# A Minibinder Strand, Its Lead-in Loop and Its Helices on TdcF

The target is TdcF, a translation initiation inhibitor of the yjgF family from Pyrenophora tritici-repentis; the sequence shown may be one domain of it.

Target sequence: MAHLPYCSYPGFGETKREEQWYNQAVHVGDYIEIASQGGWDPETSKIPIDLNEEIDQAFAKVDYTLKHAGGNGWSPVYKIILYLTAVGELSVVAVIRNLKMWLPDHRPILTCIAVNQLGLPGCE

Starting minibinder sequence: SEEELSEEELEEFAEEYRRLLEENRPVDAAILFRQYFYERGLDASLLKQALKKFAEEDGVDADEVIKLAFNRLSLVVRARR

In silico complex, binder last:
Amino acid sequence: MAHLPYCSYPGFGETKREEQWYNQAVHVGDYIEIASQGGWDPETSKIPIDLNEEIDQAFAKVDYTLKHAGGNGWSPVYKIILYLTAVGELSVVAVIRNLKMWLPDHRPILTCIAVNQLGLPGCE
Amino acid sequence: SEEELSEEELEEFAEEYRRLLEENRPVDAAILFRQYFYERGLDASLLKQALKKFAEEDGVDADEVIKLAFNRLSLVVRARR
Repeated sequence: MAHLPYCSYPGFGETKREEQWYNQAVHVGDYIEIASQGGWDPETSKIPIDLNEEIDQAFAKVDYTLKHAGGNGWSPVYKIILYLTAVGELSVVAVIRNLKMWLPDHRPILTCIAVNQLGLPGCE
Repeated sequence: SEEELSEEELEEFAEEYRRLLEENRPVDAAILFRQYFYERGLDASLLKQALKKFAEEDGVDADEVIKLAFNRLSLVVRARR
């Protein structure tokens, strides 16, 4: 019996499905949910030194993951959970800039959680 | 405690890690560290301890290297189709 329609994009996504036993996206009824997306480069595993670039890249990867799963990217996103290791002016400004750019026509609900540490590149 | 690593493997890692730091490539050094130790199943606590030890031995700010080795944000979303 099939559980749900899971998707994993080529490269990192397929590798994680095979080696770490999880997928990147799933369709649940009328909704798409995705595994968390960090700001690391999926081909090189590098995290940008500049925090703005890390944040920009994470937002772009969300768009890619949703579109790969057959969705419409950011535009129908209504709920966000944001994890940060440092909640400060730089991170807040960059997050708001990206929210305005990716979501010009609506304002989703958002939960922001400060954590002591997140995973390494490729481990979320 | 730590997983056992061969002396040769640790020396190879230490040499490449120092080279990257000397070239002012701390992000690449952190990635090398992740690949070398994480793939061997060391937990995050051991990785932090090892990274601090190498950073202190080379005279590098351990907190800066650790900060660059780990993600600073993560996003989870839910969307309508």

Every structure and every outcome described here is computed, not measured in a laboratory.

## Helix 2 and the loop before the strand

The first mutant carries one replacement, aspartate 28 to arginine, in the binder's helix 2. It is computed to be neutral, so the starting design remains the current lead. Neither the old side chain nor the new one has a steady contact with the target, which fits the lack of change even though the charge is reversed. A few helix 2 contacts nearby do disappear, including that of the binder's Val27 with the target's Ile49.

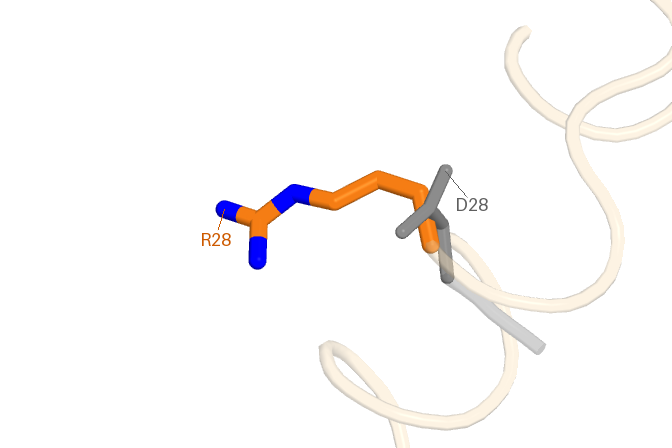
Close-up of aspartate 28 to arginine, with the old side chain in gray (old binder laid onto the new pose) and the new one in orange; target residues are blue in these close-ups, but none is near enough to be drawn here. These views use one predicted model apiece and draw its polar contacts as dashes; the text counts only contacts that most of the models share.

The next mutant has leucine 73 to proline, in the loop that leads into the binder's only strand. It is computed to be favorable and becomes the current lead. Leu73 rests against the target's Glu54, Ile55, Ala58 and Leu84, whereas Pro73 keeps only Glu54. The local contacts therefore don't explain the gain. The whole pose shifts, however, and helix 2 finds new partners: the binder's Arg25 forms a salt bridge with the target's Glu89, and its Val27 meets Ala86 and Val87. The benefit may come from that shift.

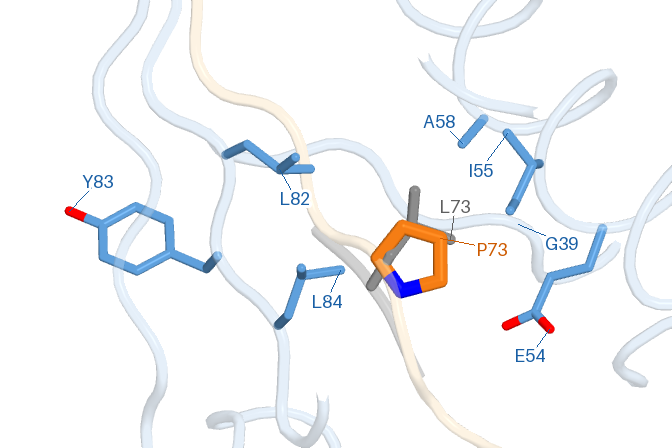
Close-up of leucine 73 to proline, with the target's Gly39, Glu54, Ile55, Ala58, Leu82, Tyr83 and Leu84.

## The strand and its lead-in loop

Now valine 76 to glutamate, in the middle of the binder's strand. This replacement is computed to be favorable, and the mutant is carried forward as the current lead. Val76 touches the target's Ser36 and Tyr83, and its backbone pairs with that of Ile81. Glu76 keeps the backbone pairing, lies against Ser36 and Ile81, and adds a hydrogen bond to Tyr83. That polar contact may contribute, but contacts also change elsewhere: the binder's Asp28 now reaches the target's Leu90, so the cause is not certain.

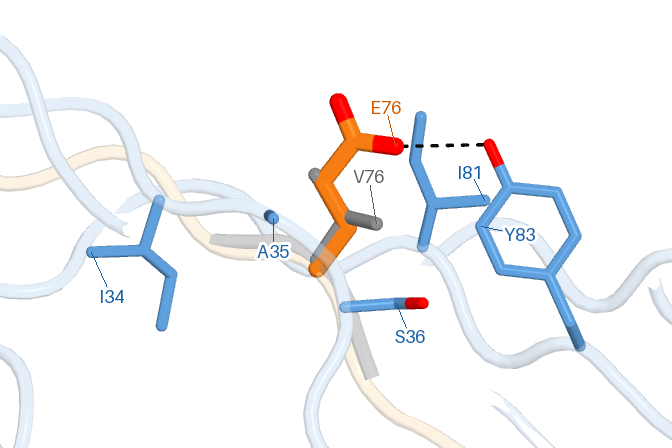
Close-up of valine 76 to glutamate, with the target's Ile34, Ala35, Ser36, Ile81 and Tyr83.

Asparagine 71 to arginine comes next, in the loop ahead of the strand. The mutant is computed to be strongly unfavorable, and the current lead stays in place. Asn71 pairs backbone to backbone with the target's Thr85, makes a further backbone hydrogen bond to the same residue, and sits against Ala86. The arginine mutant has no reliably predicted placement, so its contacts can't be read. A plausible reason is size: arginine is much longer than asparagine, and this spot is closely engaged with the target.

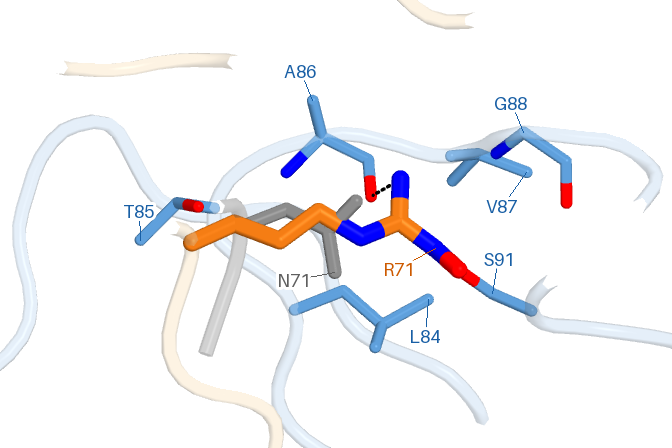
Close-up of asparagine 71 to arginine, with the target's Leu84, Thr85, Ala86, Val87, Gly88 and Ser91.

Two replacements arrive together in the next mutant: phenylalanine 37 to methionine in helix 2, and serine 74 to valine at the start of the strand. The pair is computed to be favorable and gives a new current lead. Residue 37 has no steady target contact before or after. At position 74 the backbone pairing with the target's Tyr83 is kept, while valine adds contacts with Ser36, Gln37, Gly38, Trp40, Tyr83 and Leu118. Valine's larger, nonpolar side chain probably helps, though the two replacements are not separated here.

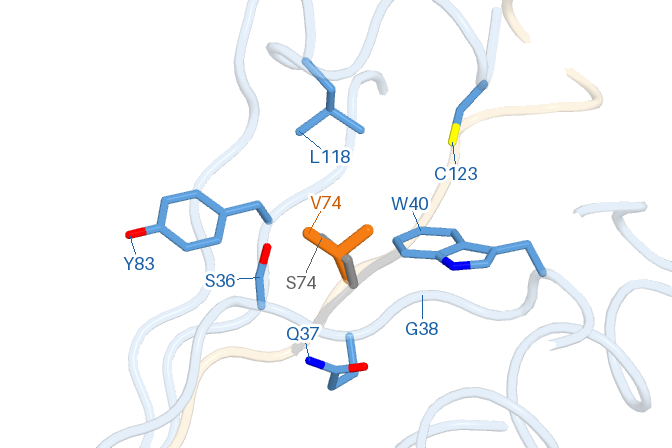
Close-up of serine 74 to valine, with the target's Ser36, Gln37, Gly38, Trp40, Tyr83, Leu118 and Cys123.

## The C-terminal end and its neighbors

At the binder's last residue, arginine 81 is replaced by valine. This is computed to be strongly unfavorable, and the current lead is unchanged. Arg81 is well occupied: its side chain hydrogen-bonds to the target's His27 and to the backbone of Gly29, it lies against His27, Asp30, Tyr31 and Ile32, and its backbone pairs with Asp30. The valine mutant's pose is too uncertain to interpret. Valine has neither the positive charge to suit Asp30 nor a side chain that can hydrogen-bond, which likely accounts for much of the loss.

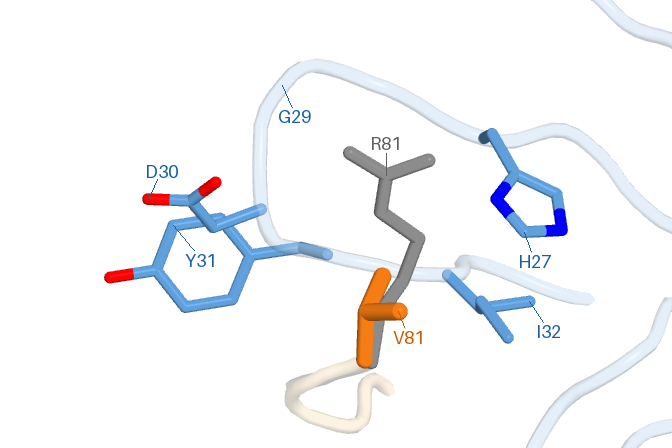
Close-up of arginine 81 to valine, with the target's His27, Gly29, Asp30, Tyr31 and Ile32.

The following mutant combines arginine 34 to asparagine in helix 2, leucine 47 to tyrosine in helix 3, and arginine 80 to leucine near the end of the strand. It is computed to be strongly unfavorable, so the current lead holds. Arg34 forms a salt bridge with the target's Glu54, hydrogen-bonds to the backbone of Pro48 and Ile49, and touches Leu51. Leu47 meets Ile49. Arg80 forms a salt bridge with Asp30 and a hydrogen bond to Tyr31. No trustworthy pose emerges for the mutant. Removing two positive charges that face acidic residues probably hurts, but the share of each replacement is unknown.

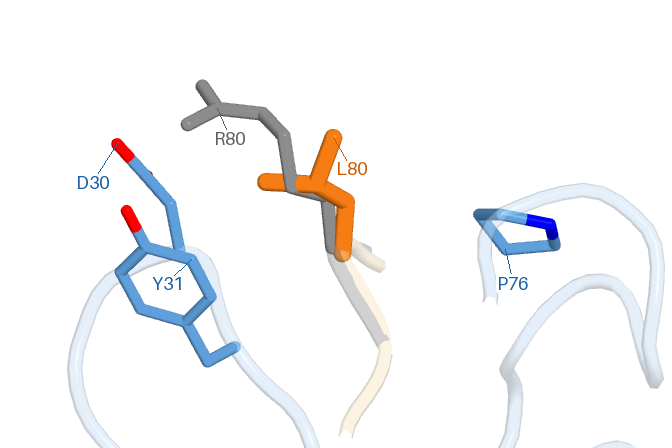
Close-up of arginine 80 to leucine, with the target's Asp30, Tyr31 and Pro76.

Another triple mutant has arginine 34 to lysine, leucine 47 to alanine, and leucine 75 to valine in the strand. It too is computed to be strongly unfavorable and is not carried forward. In the current lead, Leu75 fills a nonpolar area formed by the target's Ala58, Phe59, Val62 and Leu82, while its backbone pairs with Gln37. The model again gives no dependable placement. Lysine keeps the positive charge at 34, so charge loss can't be the explanation here; the smaller nonpolar side chains at 47 and 75 may be, though nothing isolates them.

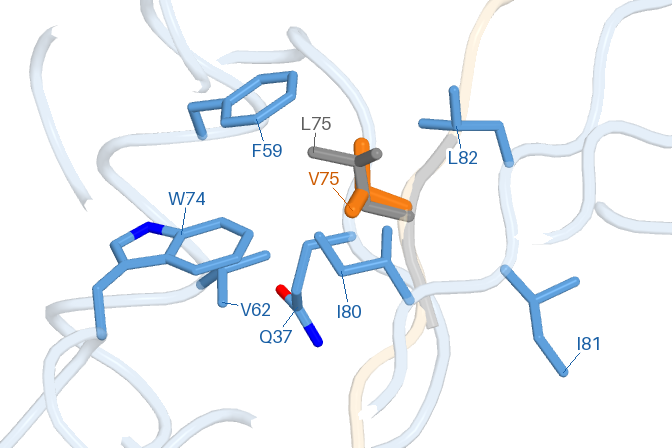
Close-up of leucine 75 to valine, with the target's Gln37, Phe59, Val62, Trp74, Ile80, Ile81 and Leu82.

## Along the strand

Glutamate 76 to valine restores the starting residue in the middle of the strand, now in a changed background. It is computed to be neutral, and the current lead, with Glu76, stays. Valine gives up the side-chain hydrogen bond to the target's Tyr83 but touches that tyrosine and Ser36, and the backbone pairing with Ile81 survives. The position seems to accept either a polar or a nonpolar side chain here, so the advantage seen earlier for glutamate may depend on the rest of the binder.

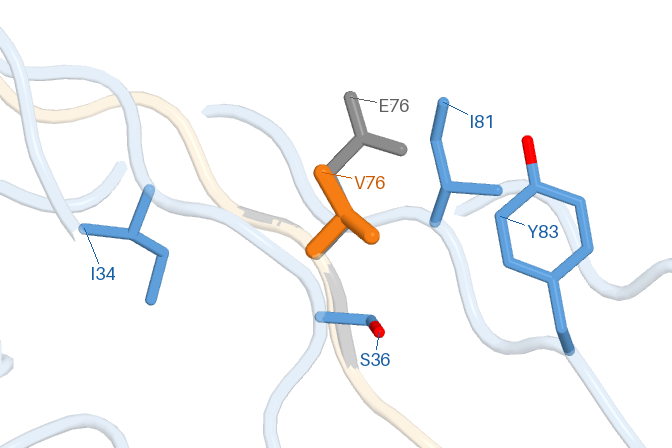
Close-up of glutamate 76 to valine, with the target's Ile34, Ser36, Ile81 and Tyr83.

Next come leucine 68 to methionine in helix 4, valine 74 to alanine, and arginine 80 to valine. Together they are computed to be strongly unfavorable, leaving the current lead as it is. Residue 68 only grazes the target's Ala86 in either form. Ala74 keeps Tyr83 and Leu118 but loses Ser36, Gln37, Gly38 and Trp40. Val80 loses the salt bridge with Asp30 and the hydrogen bond to Tyr31, gaining only contact with Tyr78. Less nonpolar surface at 74 and lost charge at 80 are both likely contributors, and they can't be told apart.

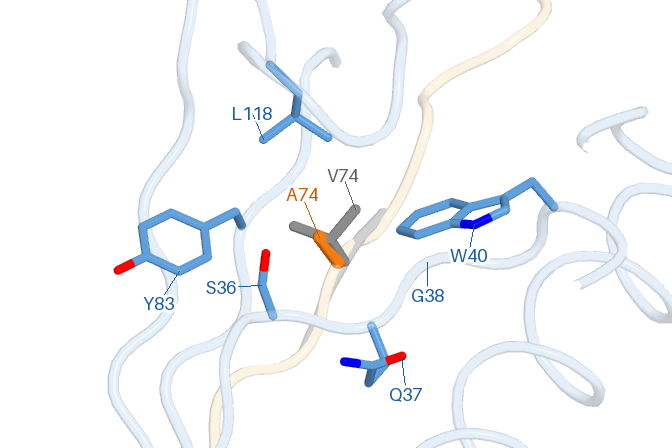
Close-up of valine 74 to alanine, with the target's Ser36, Gln37, Gly38, Trp40, Tyr83 and Leu118.

Tyrosine 38 to asparagine in helix 2 is then joined with valine 77 to glutamine in the strand. The double mutant is computed to be strongly unfavorable, and the current lead persists. Tyr38 sits against the target's Ile49 and Asp50 and hydrogen-bonds to Glu53. Val77 is surrounded by Ile34, Val62, Trp74, Val77 and Ile80 of the target. The mutant's pose can't be relied on. Polar glutamine is a poor match for such nonpolar surroundings, a likely but unisolated part of the loss.

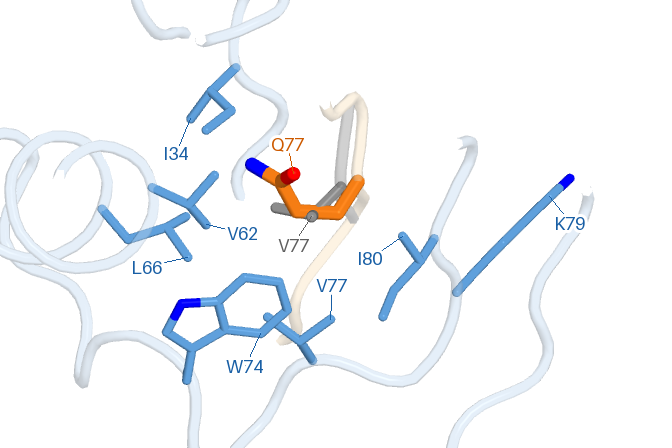
Close-up of valine 77 to glutamine, with the target's Ile34, Val62, Trp74, Val77, Lys79 and Ile80, among others.

## The helices beside the loop

The next mutant brings arginine 25 to serine in the loop before helix 2, isoleucine 31 to leucine in helix 2, and lysine 67 to arginine in helix 4. The set is computed to be favorable and becomes the current lead. Ser25 loses the salt bridge with the target's Glu89, and Leu31 makes only slight contact with Leu51 and Ser91. Arg67, by contrast, hydrogen-bonds to the target's Thr85 through both side chain and backbone, where Lys67 merely brushes it. Arginine's greater capacity for hydrogen bonding may help, but the three replacements remain unseparated.

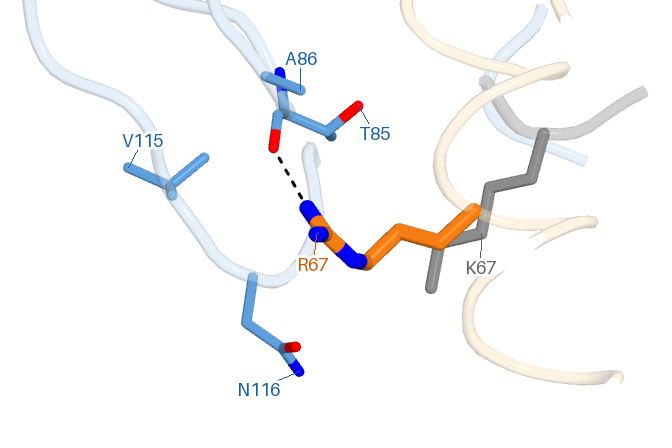
Close-up of lysine 67 to arginine, with the target's Thr85, Ala86, Val115 and Asn116.

Lysine 48 to glutamate follows, in helix 3. It is computed to be favorable, and the mutant takes over as the current lead. Lys48 has only a marginal contact with the target's Glu124, and Glu48 has no steady one. Losing a positive charge near an acidic residue would not be expected to help, so the direct contacts don't explain the result. Elsewhere, the binder's Val27 regains the target's Val87 and Leu31 gains Gly88 and Leu90, while Asp28 loses Leu90.

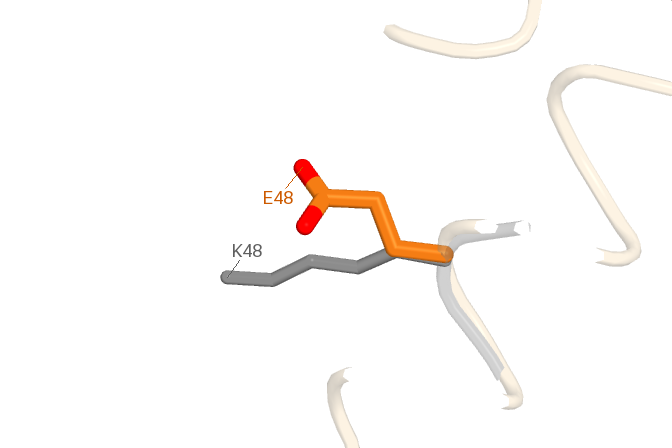
Close-up of lysine 48 to glutamate, with the old binder laid onto the new pose; no target residue is near enough to be drawn.

## Residue 71 and the outer helices

Asparagine 71 is replaced again, this time by tryptophan. The mutant is computed to be strongly unfavorable, and the current lead remains. Asn71 now hydrogen-bonds through its side chain to the target's Ser91 and the backbone of Ala86, besides its backbone bonds to Thr85. Trp71 keeps the bond to Ala86 and gains contact with Ile55, Leu84 and Ser91, but its bonds to Thr85 and Ser91 are gone. The added aromatic bulk seems not to repay those losses, which suggests that a compact polar residue suits this spot.

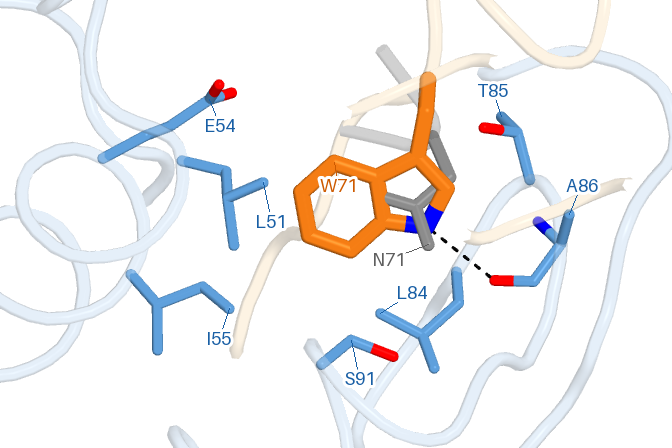
Close-up of asparagine 71 to tryptophan, with the target's Leu51, Glu54, Ile55, Leu84, Thr85, Ala86 and Ser91.

In helix 4, the binder's alanine 62 becomes valine. This replacement is computed to be neutral, and the current lead is kept. Neither side chain has a steady contact with the target, in line with the result. The only shifts are small ones around the target's Ile49, which trades the binder's Leu47 for its Phe70.

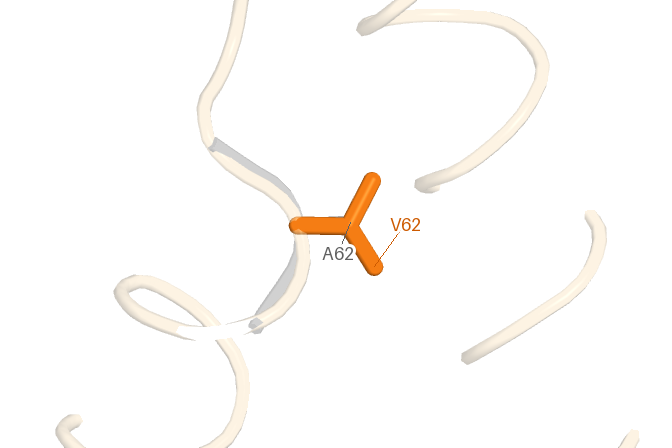
Close-up of alanine 62 to valine in the binder; no target residue is near enough to be drawn.

Phenylalanine 13 to lysine in helix 1 is paired with glutamate 48 to lysine in helix 3. The double mutant is computed to be unfavorable, so the current lead stands. Residue 13 has no steady target contact in either form, and Lys48 recovers only its faint contact with the target's Glu124. Helix 2 loses the contacts of Val27 with Val87 and of Leu31 with Gly88 and Leu90. The result agrees with the earlier preference for glutamate at 48, but Lys13 could equally be responsible.

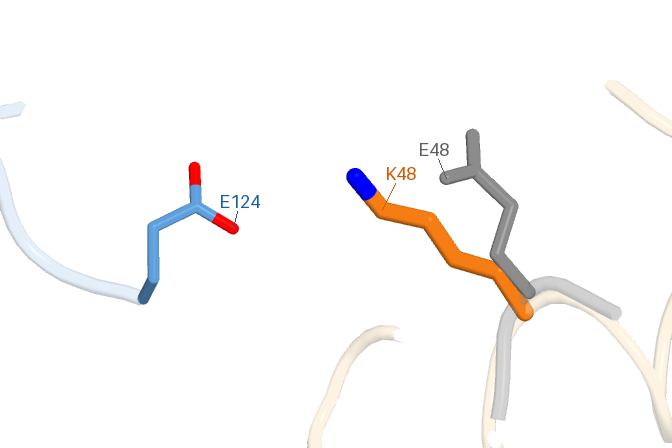
Close-up of glutamate 48 to lysine, with the old binder laid onto the new pose and the target's Glu124.

Leucine 46 to glutamine, also in helix 3, is the next replacement. It is computed to be favorable and provides the new current lead. Residue 46 has no steady contact with the target before or after. Elsewhere, the binder's Val74 gains Trp40 and its Arg72 loses a salt bridge with Glu124. These modest changes don't clearly explain the gain.

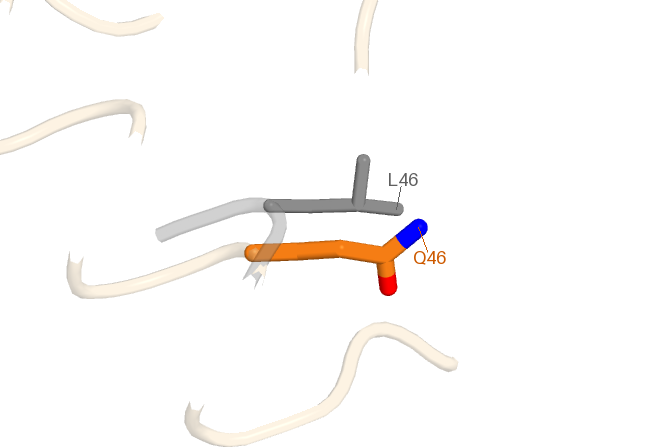
Close-up of leucine 46 to glutamine; no target residue is near enough to be drawn.

## Helix 2 and the strand together

Here leucine 31 to valine in helix 2 is combined with arginine 78 to asparagine in the strand. The mutant is computed to be strongly unfavorable and is not adopted. Leu31 touches the target's Leu51, Gly88 and Leu90; Val31 retains only Leu51. Arg78 forms a salt bridge with Glu33, which neutral Asn78 can't make, although the backbone pairing with Tyr78 and Lys79 persists. Losing that charge pair is a likely contributor, alongside the smaller side chain at 31.

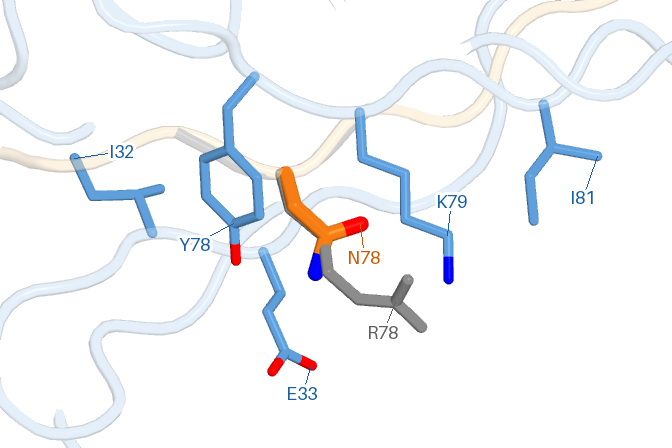
Close-up of arginine 78 to asparagine, with the target's Ile32, Glu33, Tyr78, Lys79 and Ile81.

The overall best design is therefore the mutant with glutamine 46, and it is computed to be strongly favorable relative to the start. Besides Gln46, it carries Ser25, Leu31, Met37, Glu48, Arg67, Pro73, Val74 and Glu76.

Final minibinder sequence: SEEELSEEELEEFAEEYRRLLEENSPVDAALLFRQYMYERGLDASQLEQALKKFAEEDGVDADEVIRLAFNRPVLEVRARR

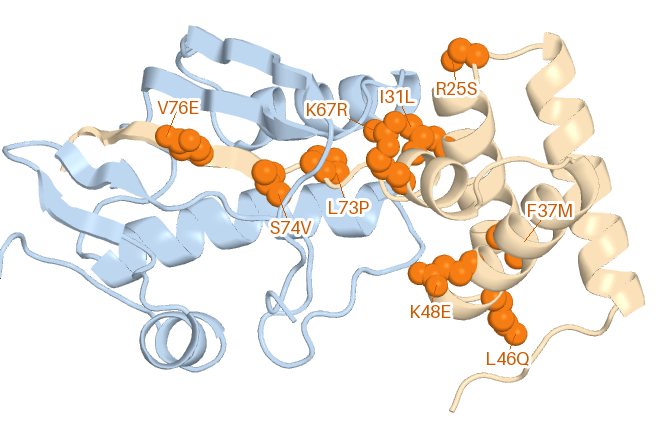
The whole final complex, with the target in pale blue, the binder in pale orange, and the side chains that differ from the start shown as orange spheres.

## What this target wants from a binder

The predictions favor a binder strand, residues 74 to 80, whose backbone pairs with the target's strands while its side chains match what they face. Positions 75 and 77 lie in nonpolar surroundings and appear to want leucine and valine; the smaller or polar alternatives fail, though only in combined mutants. Valine is also favored at 74, with the same caution. Position 76 is more forgiving: glutamate helps once, yet valine later does as well.

The clearest single-replacement lessons are at the strand's two ends. Position 71 favors asparagine, since both arginine and tryptophan are strongly unfavorable there. Position 81 favors arginine, near the target's Asp30 and His27. Proline at 73 is favored too, for reasons the contacts leave open.

Arginines at 34, 78 and 80 can face the target's Glu54, Glu33 and Asp30. Keeping them looks prudent, although each was replaced only in company. Arginine at 67 and leucine at 31 belong to a favorable set, also untested alone.

Away from the interface, 28 and 62 tolerate change, while glutamine at 46 and glutamate at 48 are favored without a clear contact-based reason. The predictions advise against bulk at 71, loss of the charged side chain at 81, and, more tentatively, polar or shortened side chains where the strand meets nonpolar surface.